# A nanobody against a Sphingopyxis KTSC domain protein

How do you grip a surface where greasy side chains alternate with histidines, charges and exposed backbone? Covering the nonpolar parts releases water, but any polar group buried along the way needs a new partner. That was the problem facing a 115-residue nanobody directed at a KTSC domain-containing protein from Sphingopyxis. All the structures and binding effects here came from a prediction model, and none from the bench.

The target sequence, possibly one domain of the protein: MIDHVAYDEAASVLSISFRGTGRYLYHGVPRAIYDGLCAADSLGAYFNAHIKDHFRCERNPARRRFGPGA

The starting nanobody: QVQLQESGGGLVQPGGSLRLSCAASGSVSSIVIMGWYRQPPGKQREWVATINIRGITKYADSVKGRFAISRDNAKNTVYLQMNDLKPEDTAVYYCNAILQYSQSWGQGTQVTVSS

A model of the two together, with the target as the first chain:
């Protein structure tokens, strides 16, 4: 379950916080994917279809801020 | 800009197969992900499958093991091989392409699975 989403357009990094699991950074993510995620009826369904396993992913142990809502 | 043209839809009996094609033209080198969605009669559009530029594929649970998405980079074309078709697969199938700042949709192709 996705708790929070933030996007750093200059770096093309998408930050997703999952309830109970933590925060992950996805690299090389187009802005259009972030926009689609924000507009989706189901964030989890969109994530599985367009983000999961499509982009390099790392867990961010340091909780740094990304733009509005980070 | 990217333009998408679907083809390969039609009427097929349960248990049959169809192969959908989606030819991309325009700024095709900018495409990051391509995929297929479908809209069953009277229902919301739902995701079916995606493929990225590295060839990684993902599928909706309802089609896993029966559908296969693939890409021919030389032709800028993505395919959806649909096997063991069932009446619940009846829908208009849409091709989708995601670029850096935009996305494109095809016009749709009808797939009908009926005896």
């Amino acid at each position: 379950m996705i708790d929070h989403v933030a996007y750093d357009e200059a770096a093309s990094v998408l930050s997703i916080s999952f309830r109970g699991t933590g925060r992950y950074l996805y690299h090389g993510v187009p802005r259009a994917i972030y926009d689609g995620l924000c507009a989706a009826d189901s964030l989890g369904a969109y994530f599985n279809a367009h983000i999961k396993d499509h982009f390099r992913c790392e867990r961010n142990p340091a909780r740094r801020r990304f733009g509005p809502g980070a | 800009q990217v333009q998408l043209q679907e083809s390969g839809g039609g009427l097929v009996q349960p248990g049959g197969s169809l192969r959908l094609s989606c030819a991309a033209s325009g700024s095709v080198s900018s495409i990051v992900i391509m995929g297929w969605y479908r809209q069953p009669p009277g229902k919301q559009r739902e995701w079916v499958a995606t493929i990225n530029i590295r060839g990684i594929t993902k599928y909706a649970d309802s089609v896993k093991g029966r559908f296969a998405i693939s890409r021919d980079n030389a032709k800028n074309t993505v395919y959806l091989q649909m096997n063991d078709l069932k009446p619940e697969d009846t829908a208009v199938y849409y091709c989708n392409a995601i670029l850096q700042y935009s996305q494109s949709w095809g016009q749709g192709t009808q797939v009908t699975v009926s005896s």

Numbering runs sequentially along each chain and follows no antibody scheme. Initially, the binder's CDR2 met the target's A49, D53 and H54, CDR3 lay along target P30 to I33, and CDR1 sat between them. At each step, a script mutated the best design so far, which we'll call the template.

## Step 1: S102→G

We began in CDR3 with S102→G, and predicted affinity held level. Serine had only grazed the target's A32, as did glycine, so the hydroxyl seemed to contribute little. Hydrogen bonds shifted around CDR2, to no net effect. The template stayed.

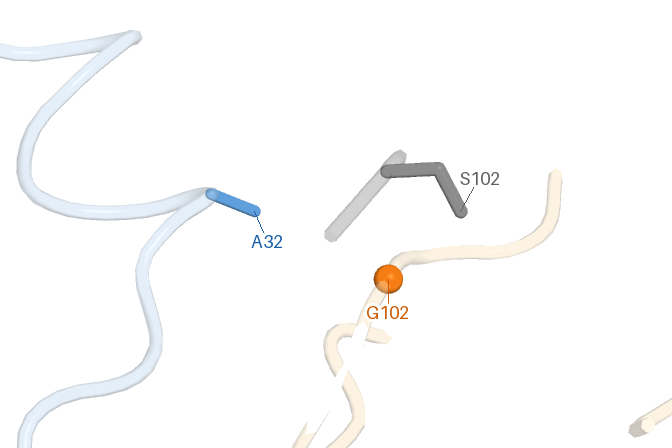
S102→G beside target A32, with the old side chain gray, the new one orange and target residues blue. The close-ups each come from a single predicted structure, whose polar contacts are dashed; the text counts only contacts that most of the models share.

## Step 2: I33→T

The CDR1 mutation I33→T underperformed in silico and was dropped. The binder's isoleucine had rested against target H50, H54 and F55, and the threonine variant could not be placed reliably. Those rings probably suited a hydrocarbon neighbor better than a hydroxyl.

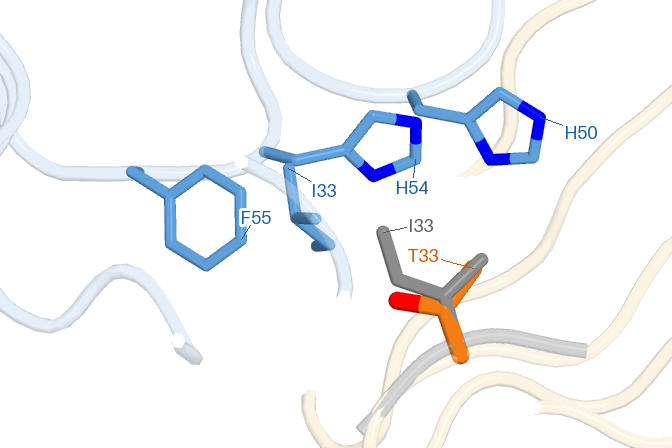
Binder I33→T with target I33, H50, H54 and F55.

## Step 3: I53→S/Q100→E

Together, I53→S/Q100→E were predicted to be tolerated, though not adopted. Binder position 53 had no stable contact either way. In CDR3, glutamate preserved glutamine's contact with target P30 and its backbone hydrogen bonds to R31 and A32, which need no particular side chain.

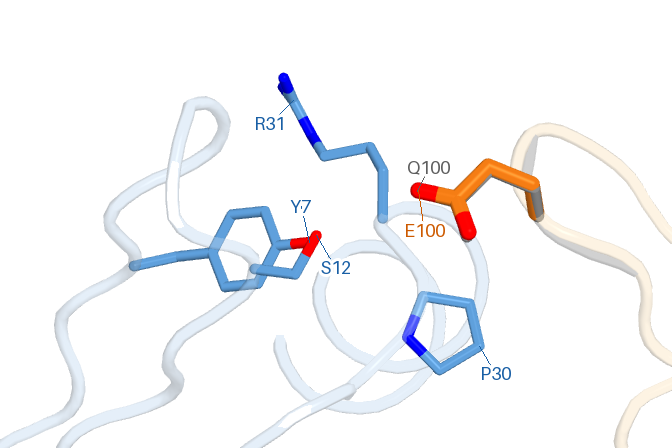
Q100→E with target Y7, S12, P30 and R31.

## Step 4: I56→T

With I56→T in CDR2, computed binding hardly moved. Both side chains leaned on target D53. The binder's K58 no longer sat near the like-charged target K52, but that brought no evident benefit, and isoleucine remained.

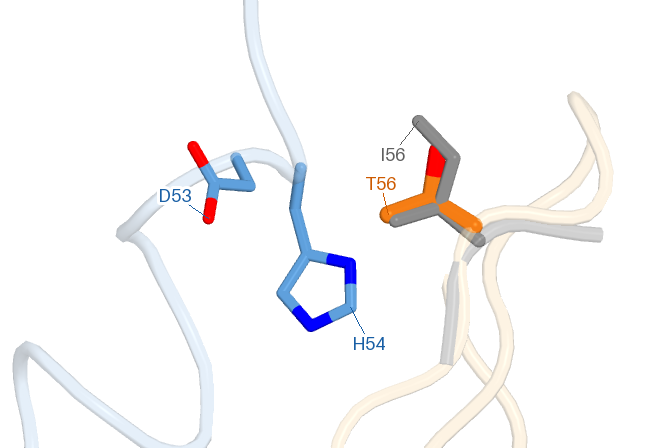
I56→T with target D53 and H54.

## Step 5: I33→V/N52→D

I33→V/N52→D also performed like the template in silico and was set aside. Valine lost the target's H50, H54 and F55, merely brushing target I33. In CDR2, aspartate kept asparagine's hydrogen bond to the H54 side chain but lost the one to its backbone. The binder's I56 gained contact with H54, perhaps compensating.

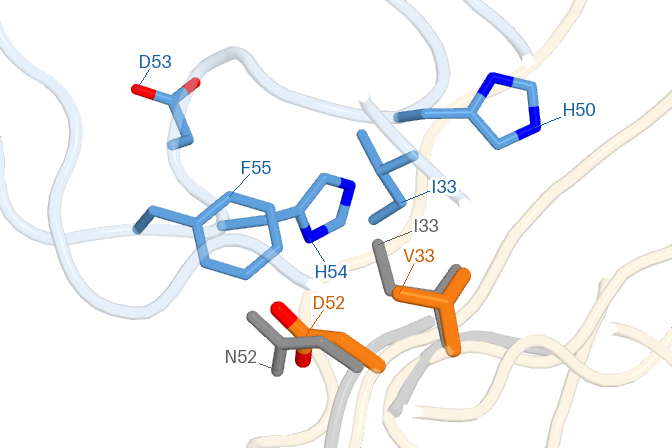
Binder I33→V/N52→D with target I33, H50, D53, H54 and F55.

## Step 6: I33→F/I98→D

Predicted affinity fell with I33→F/I98→D, so the pair was discarded. The binder's I98, in CDR3, had lain against target I33 and H50, and the variant had no dependable pose. A charge on that patch could have been costly, as could a bulky ring in CDR1; we can't separate them.

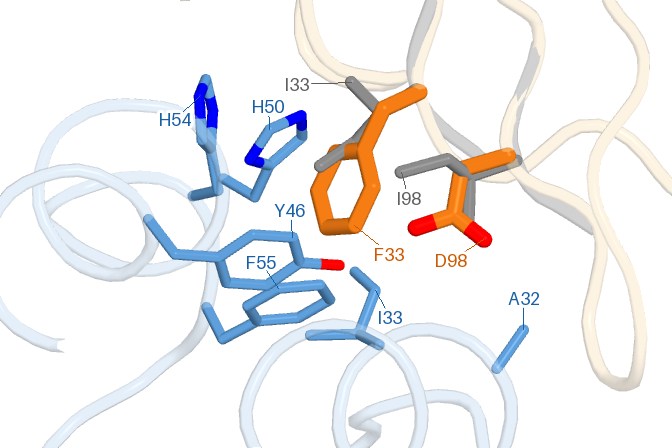
Binder I33→F/I98→D laid onto the template's pose, with target I33, H50, H54 and F55.

## Step 7: Q100→D

Q100→D was predicted to be damaging, and glutamine stayed. Its contacts with target P30, R31 and A32 gave way to an uncertain pose. Why, when glutamate had been tolerated? Plausibly, the shorter aspartate held its charge too near the paired backbones.

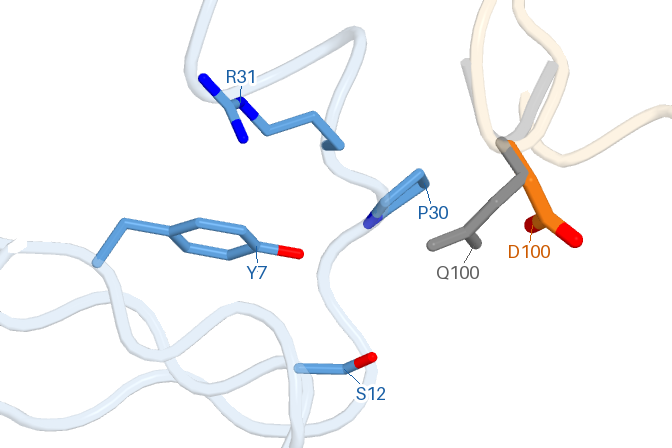
Q100→D with target Y7, S12, P30 and R31.

## Step 8: I98→M/Y101→R

Computed binding went up with I98→M/Y101→R, which became the template. Where isoleucine had touched target I33 and H50, flexible methionine spread across P30, A32 and I33, an inviting nonpolar stretch. Tyrosine had lain against target R31, whereas arginine only skimmed E9, A10 and R31.

The framework adjusted too. Binder W47 reached target H50, and K58 gained hydrogen bonds to the backbone of N48 and K52, while Y37 lost its bond to H50 and CDR1 shed some contact. Neither mutation could claim the gain alone.

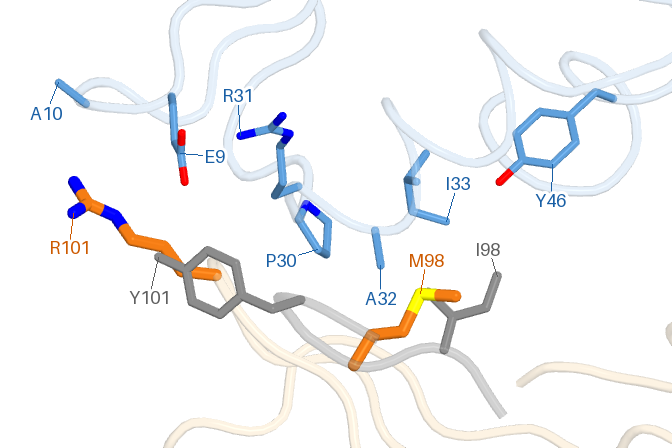
I98→M/Y101→R with target E9, A10, P30, R31, A32 and I33.

## Step 9: I56→T

On this template, I56→T again left predicted affinity about the same and was not kept. Isoleucine had only lightly touched target D53 and H54; threonine settled against D53. Apparently either branched side chain would serve.

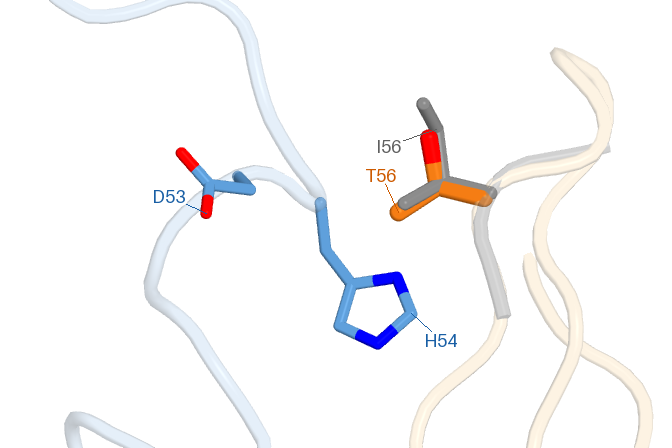
I56→T with target D53 and H54.

## Step 10: R101→L/Q103→W

R101→L/Q103→W was predicted to diminish binding sharply and was rejected. These CDR3 residues had made only glancing contacts, arginine with target E9, A10 and R31, and glutamine with A32. That hardly explains why the pose became unreliable, though large nonpolar groups may have suited this edge poorly.

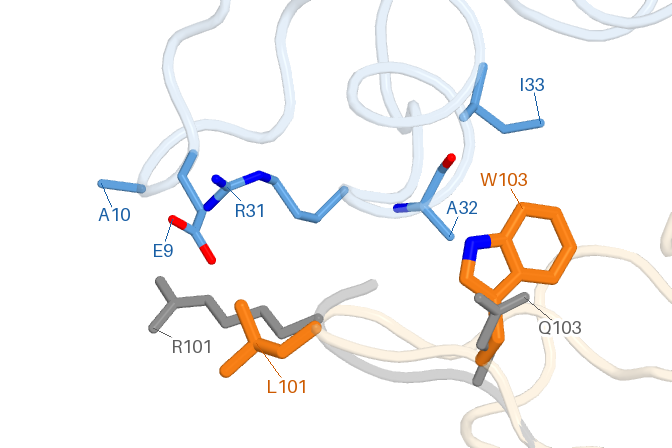
R101→L/Q103→W laid onto the template's pose, with target E9, A10, R31 and A32.

## Step 11: R54→D/R101→Y

Computed binding went down with R54→D/R101→Y, leaving the template in place. The arginines had sat loosely by target D53 and E9, respectively, and no convincing complex emerged without them. Lost charge complementarity is a reasonable guess, but either mutation could have been responsible.

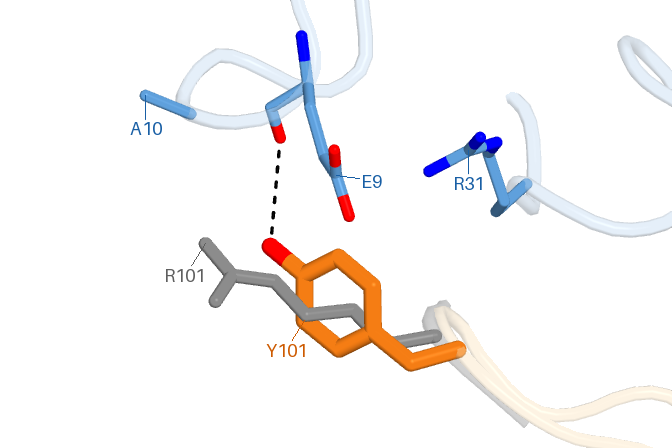
R101→Y with target E9, A10 and R31.

## Step 12: Q100→L

Predicted affinity rose greatly with Q100→L, giving us a new template. Glutamine had by now been hydrogen bonding to target S12 and the G28 backbone. Leucine nestled against those same residues and kept the backbone pairing with R31. So hydrogen bonds were given up, and the design improved. Presumably they had offered little over bonds to water, while leucine buried useful nonpolar surface.

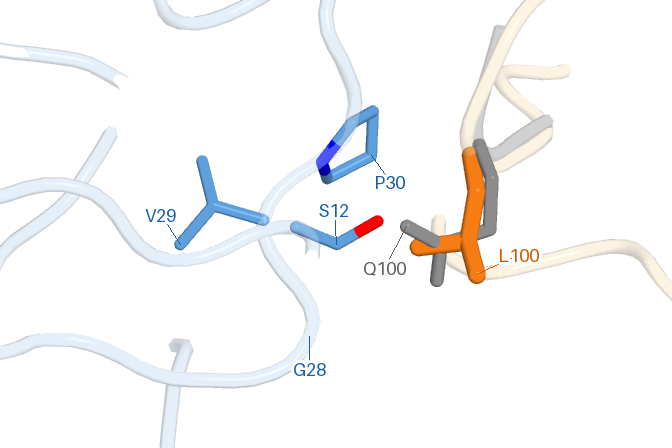
Q100→L with target S12, G28, V29 and P30.

## Step 13: M98→I/L100→Q

The double reversion M98→I/L100→Q underperformed badly in silico and went no further. It removed methionine from target P30, A32 and I33, and leucine from S12 and G28, leaving no trustworthy pose. This fitted leucine's value in the previous step without isolating methionine's share.

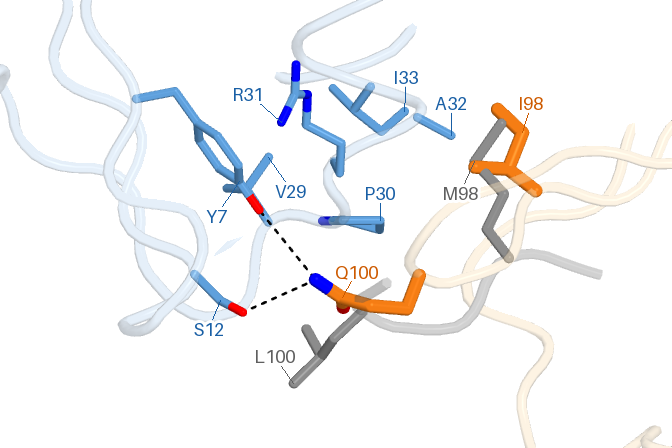
M98→I/L100→Q with target S12, P30, R31, A32 and I33.

## Step 14: N52→W

Back in CDR2, N52→W was predicted to diminish binding, so asparagine was retained. It had hydrogen bonded to both the side chain and backbone of target H54. Tryptophan covered H50, H54 and F55 but made neither bond, and binder K58 lost its bond to the target's K52 backbone. Wider contact apparently could not replace that polar fit.

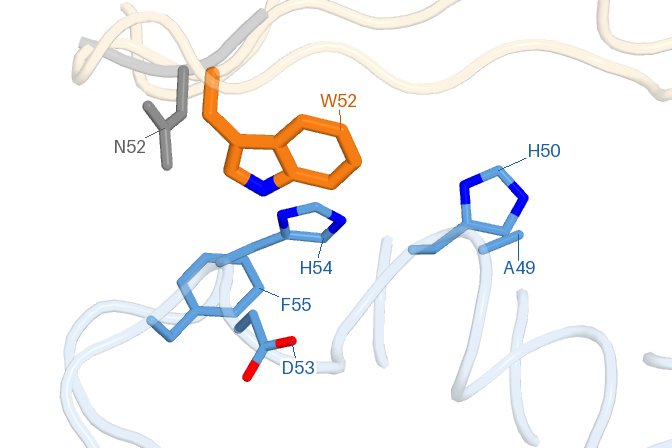
N52→W with target H50, H54 and F55.

## Step 15: T50→N

T50→N, also in CDR2, outperformed the template in silico and replaced it. Threonine had by then retained only a faint contact with target H54. Asparagine lay against that ring and hydrogen bonded to H50, H54 and the A49 backbone, probably because its amide reaches farther and can both donate and accept. Meanwhile, binder I33 traded target F55 for H54.

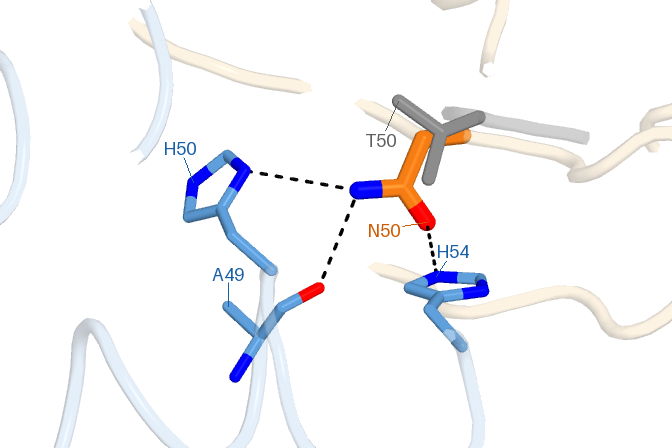
T50→N with target A49, H50 and H54.

## Step 16: N50→L

With N50→L, predicted affinity fell steeply, and the mutation was abandoned. Leucine is similar in size but cannot make asparagine's bonds to target A49, H50 and H54, and the model found no reliable pose. Filling this space was evidently insufficient without polar partners.

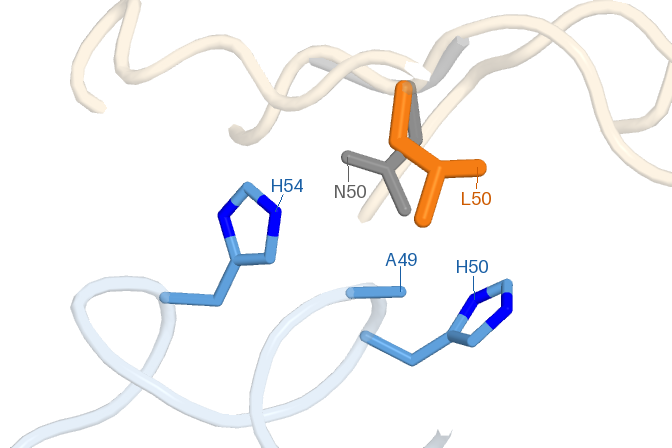
N50→L laid onto the template's pose, with target A49, H50 and H54.

## Step 17: I33→S/I56→N

I33→S/I56→N was predicted to be severely damaging and was not kept. Both binder isoleucines had flanked target H54, with I56 also touching D53; the variant's placement was uncertain. The earlier threonine mutations cast more suspicion on position 33, though asparagine at 56 was never tested alone.

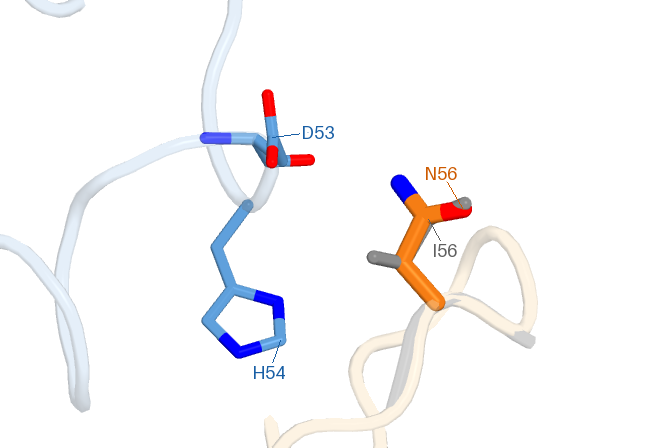
I56→N with target D53 and H54.

## Step 18: I56→V/L99→D

Computed binding stayed essentially flat with I56→V/L99→D, and the template stood. Valine preserved the contacts with target D53 and H54. In CDR3, aspartate just brushed target P30, as leucine had, suggesting enough exposure to water to accommodate a charge.

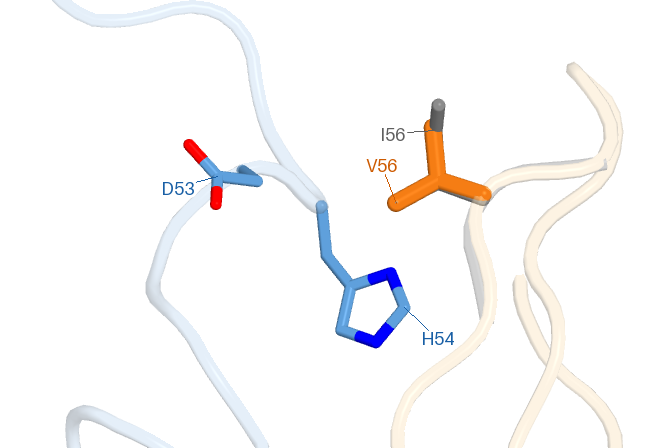
I56→V with target D53 and H54.

## Step 19: L100→W

L100→W sent computed binding far down, so leucine stayed. Tryptophan maintained the backbone bond to target R31 but lost leucine's contact with G28. The rigid double ring was probably too large for this niche.

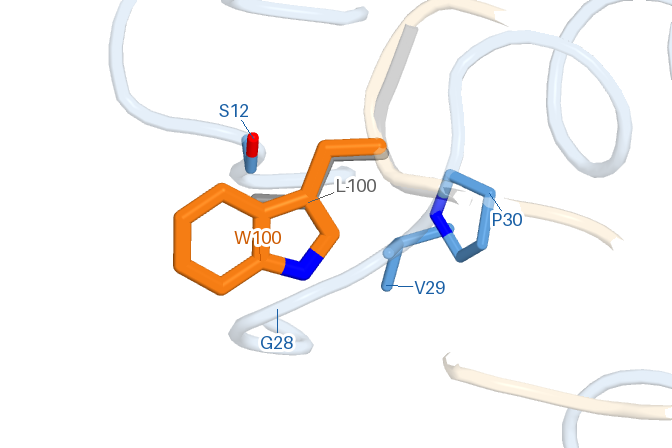
L100→W with target S12, G28, V29 and P30.

## The resulting design

The best design came from step 15 and carried T50→N/I98→M/Q100→L/Y101→R. It far outperformed the start in silico, with a confidently modelled interface.

Its sequence: QVQLQESGGGLVQPGGSLRLSCAASGSVSSIVIMGWYRQPPGKQREWVANINIRGITKYADSVKGRFAISRDNAKNTVYLQMNDLKPEDTAVYYCNAMLLRSQSWGQGTQVTVSS

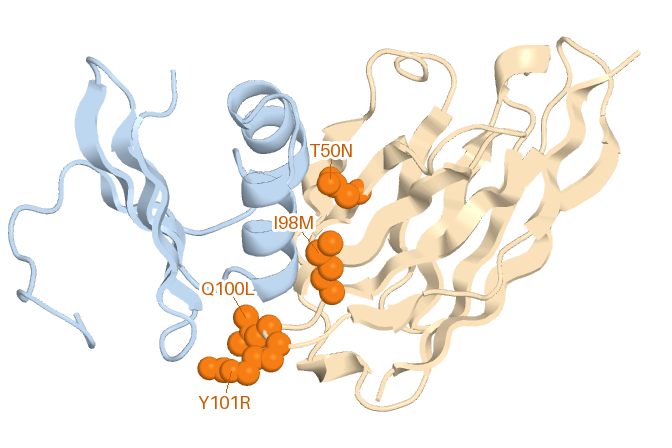
The final complex, with the target pale blue, the binder pale orange and side chains that differ from the start as orange spheres.

## What this target wants

So where did we end up? Around the target's histidines, the predictions favored compact hydrogen-bonding side chains: binder N50 for A49, H50 and H54, and N52 for H54. Aliphatic residues at binder positions 33 and 56 flanked them, with 56 also accepting threonine. From the framework, W47 covered target A49 and H50, while K58 formed a salt bridge with D53.

Along target G28 to I33, the predictions favored moderately sized nonpolar side chains, most clearly binder L100, whose backbone paired with R31. M98 lay over the target's P30, A32 and I33, and R101 ultimately hydrogen bonded to the backbone of E9 and A10, though these two were only ever mutated alongside something else.

The predictions argued against leucine at binder position 50, tryptophan at 52 or 100, aspartate at 100, and small polar residues at 33. In short, they favored nonpolar bulk where it fitted, and polar partners wherever the histidines needed them.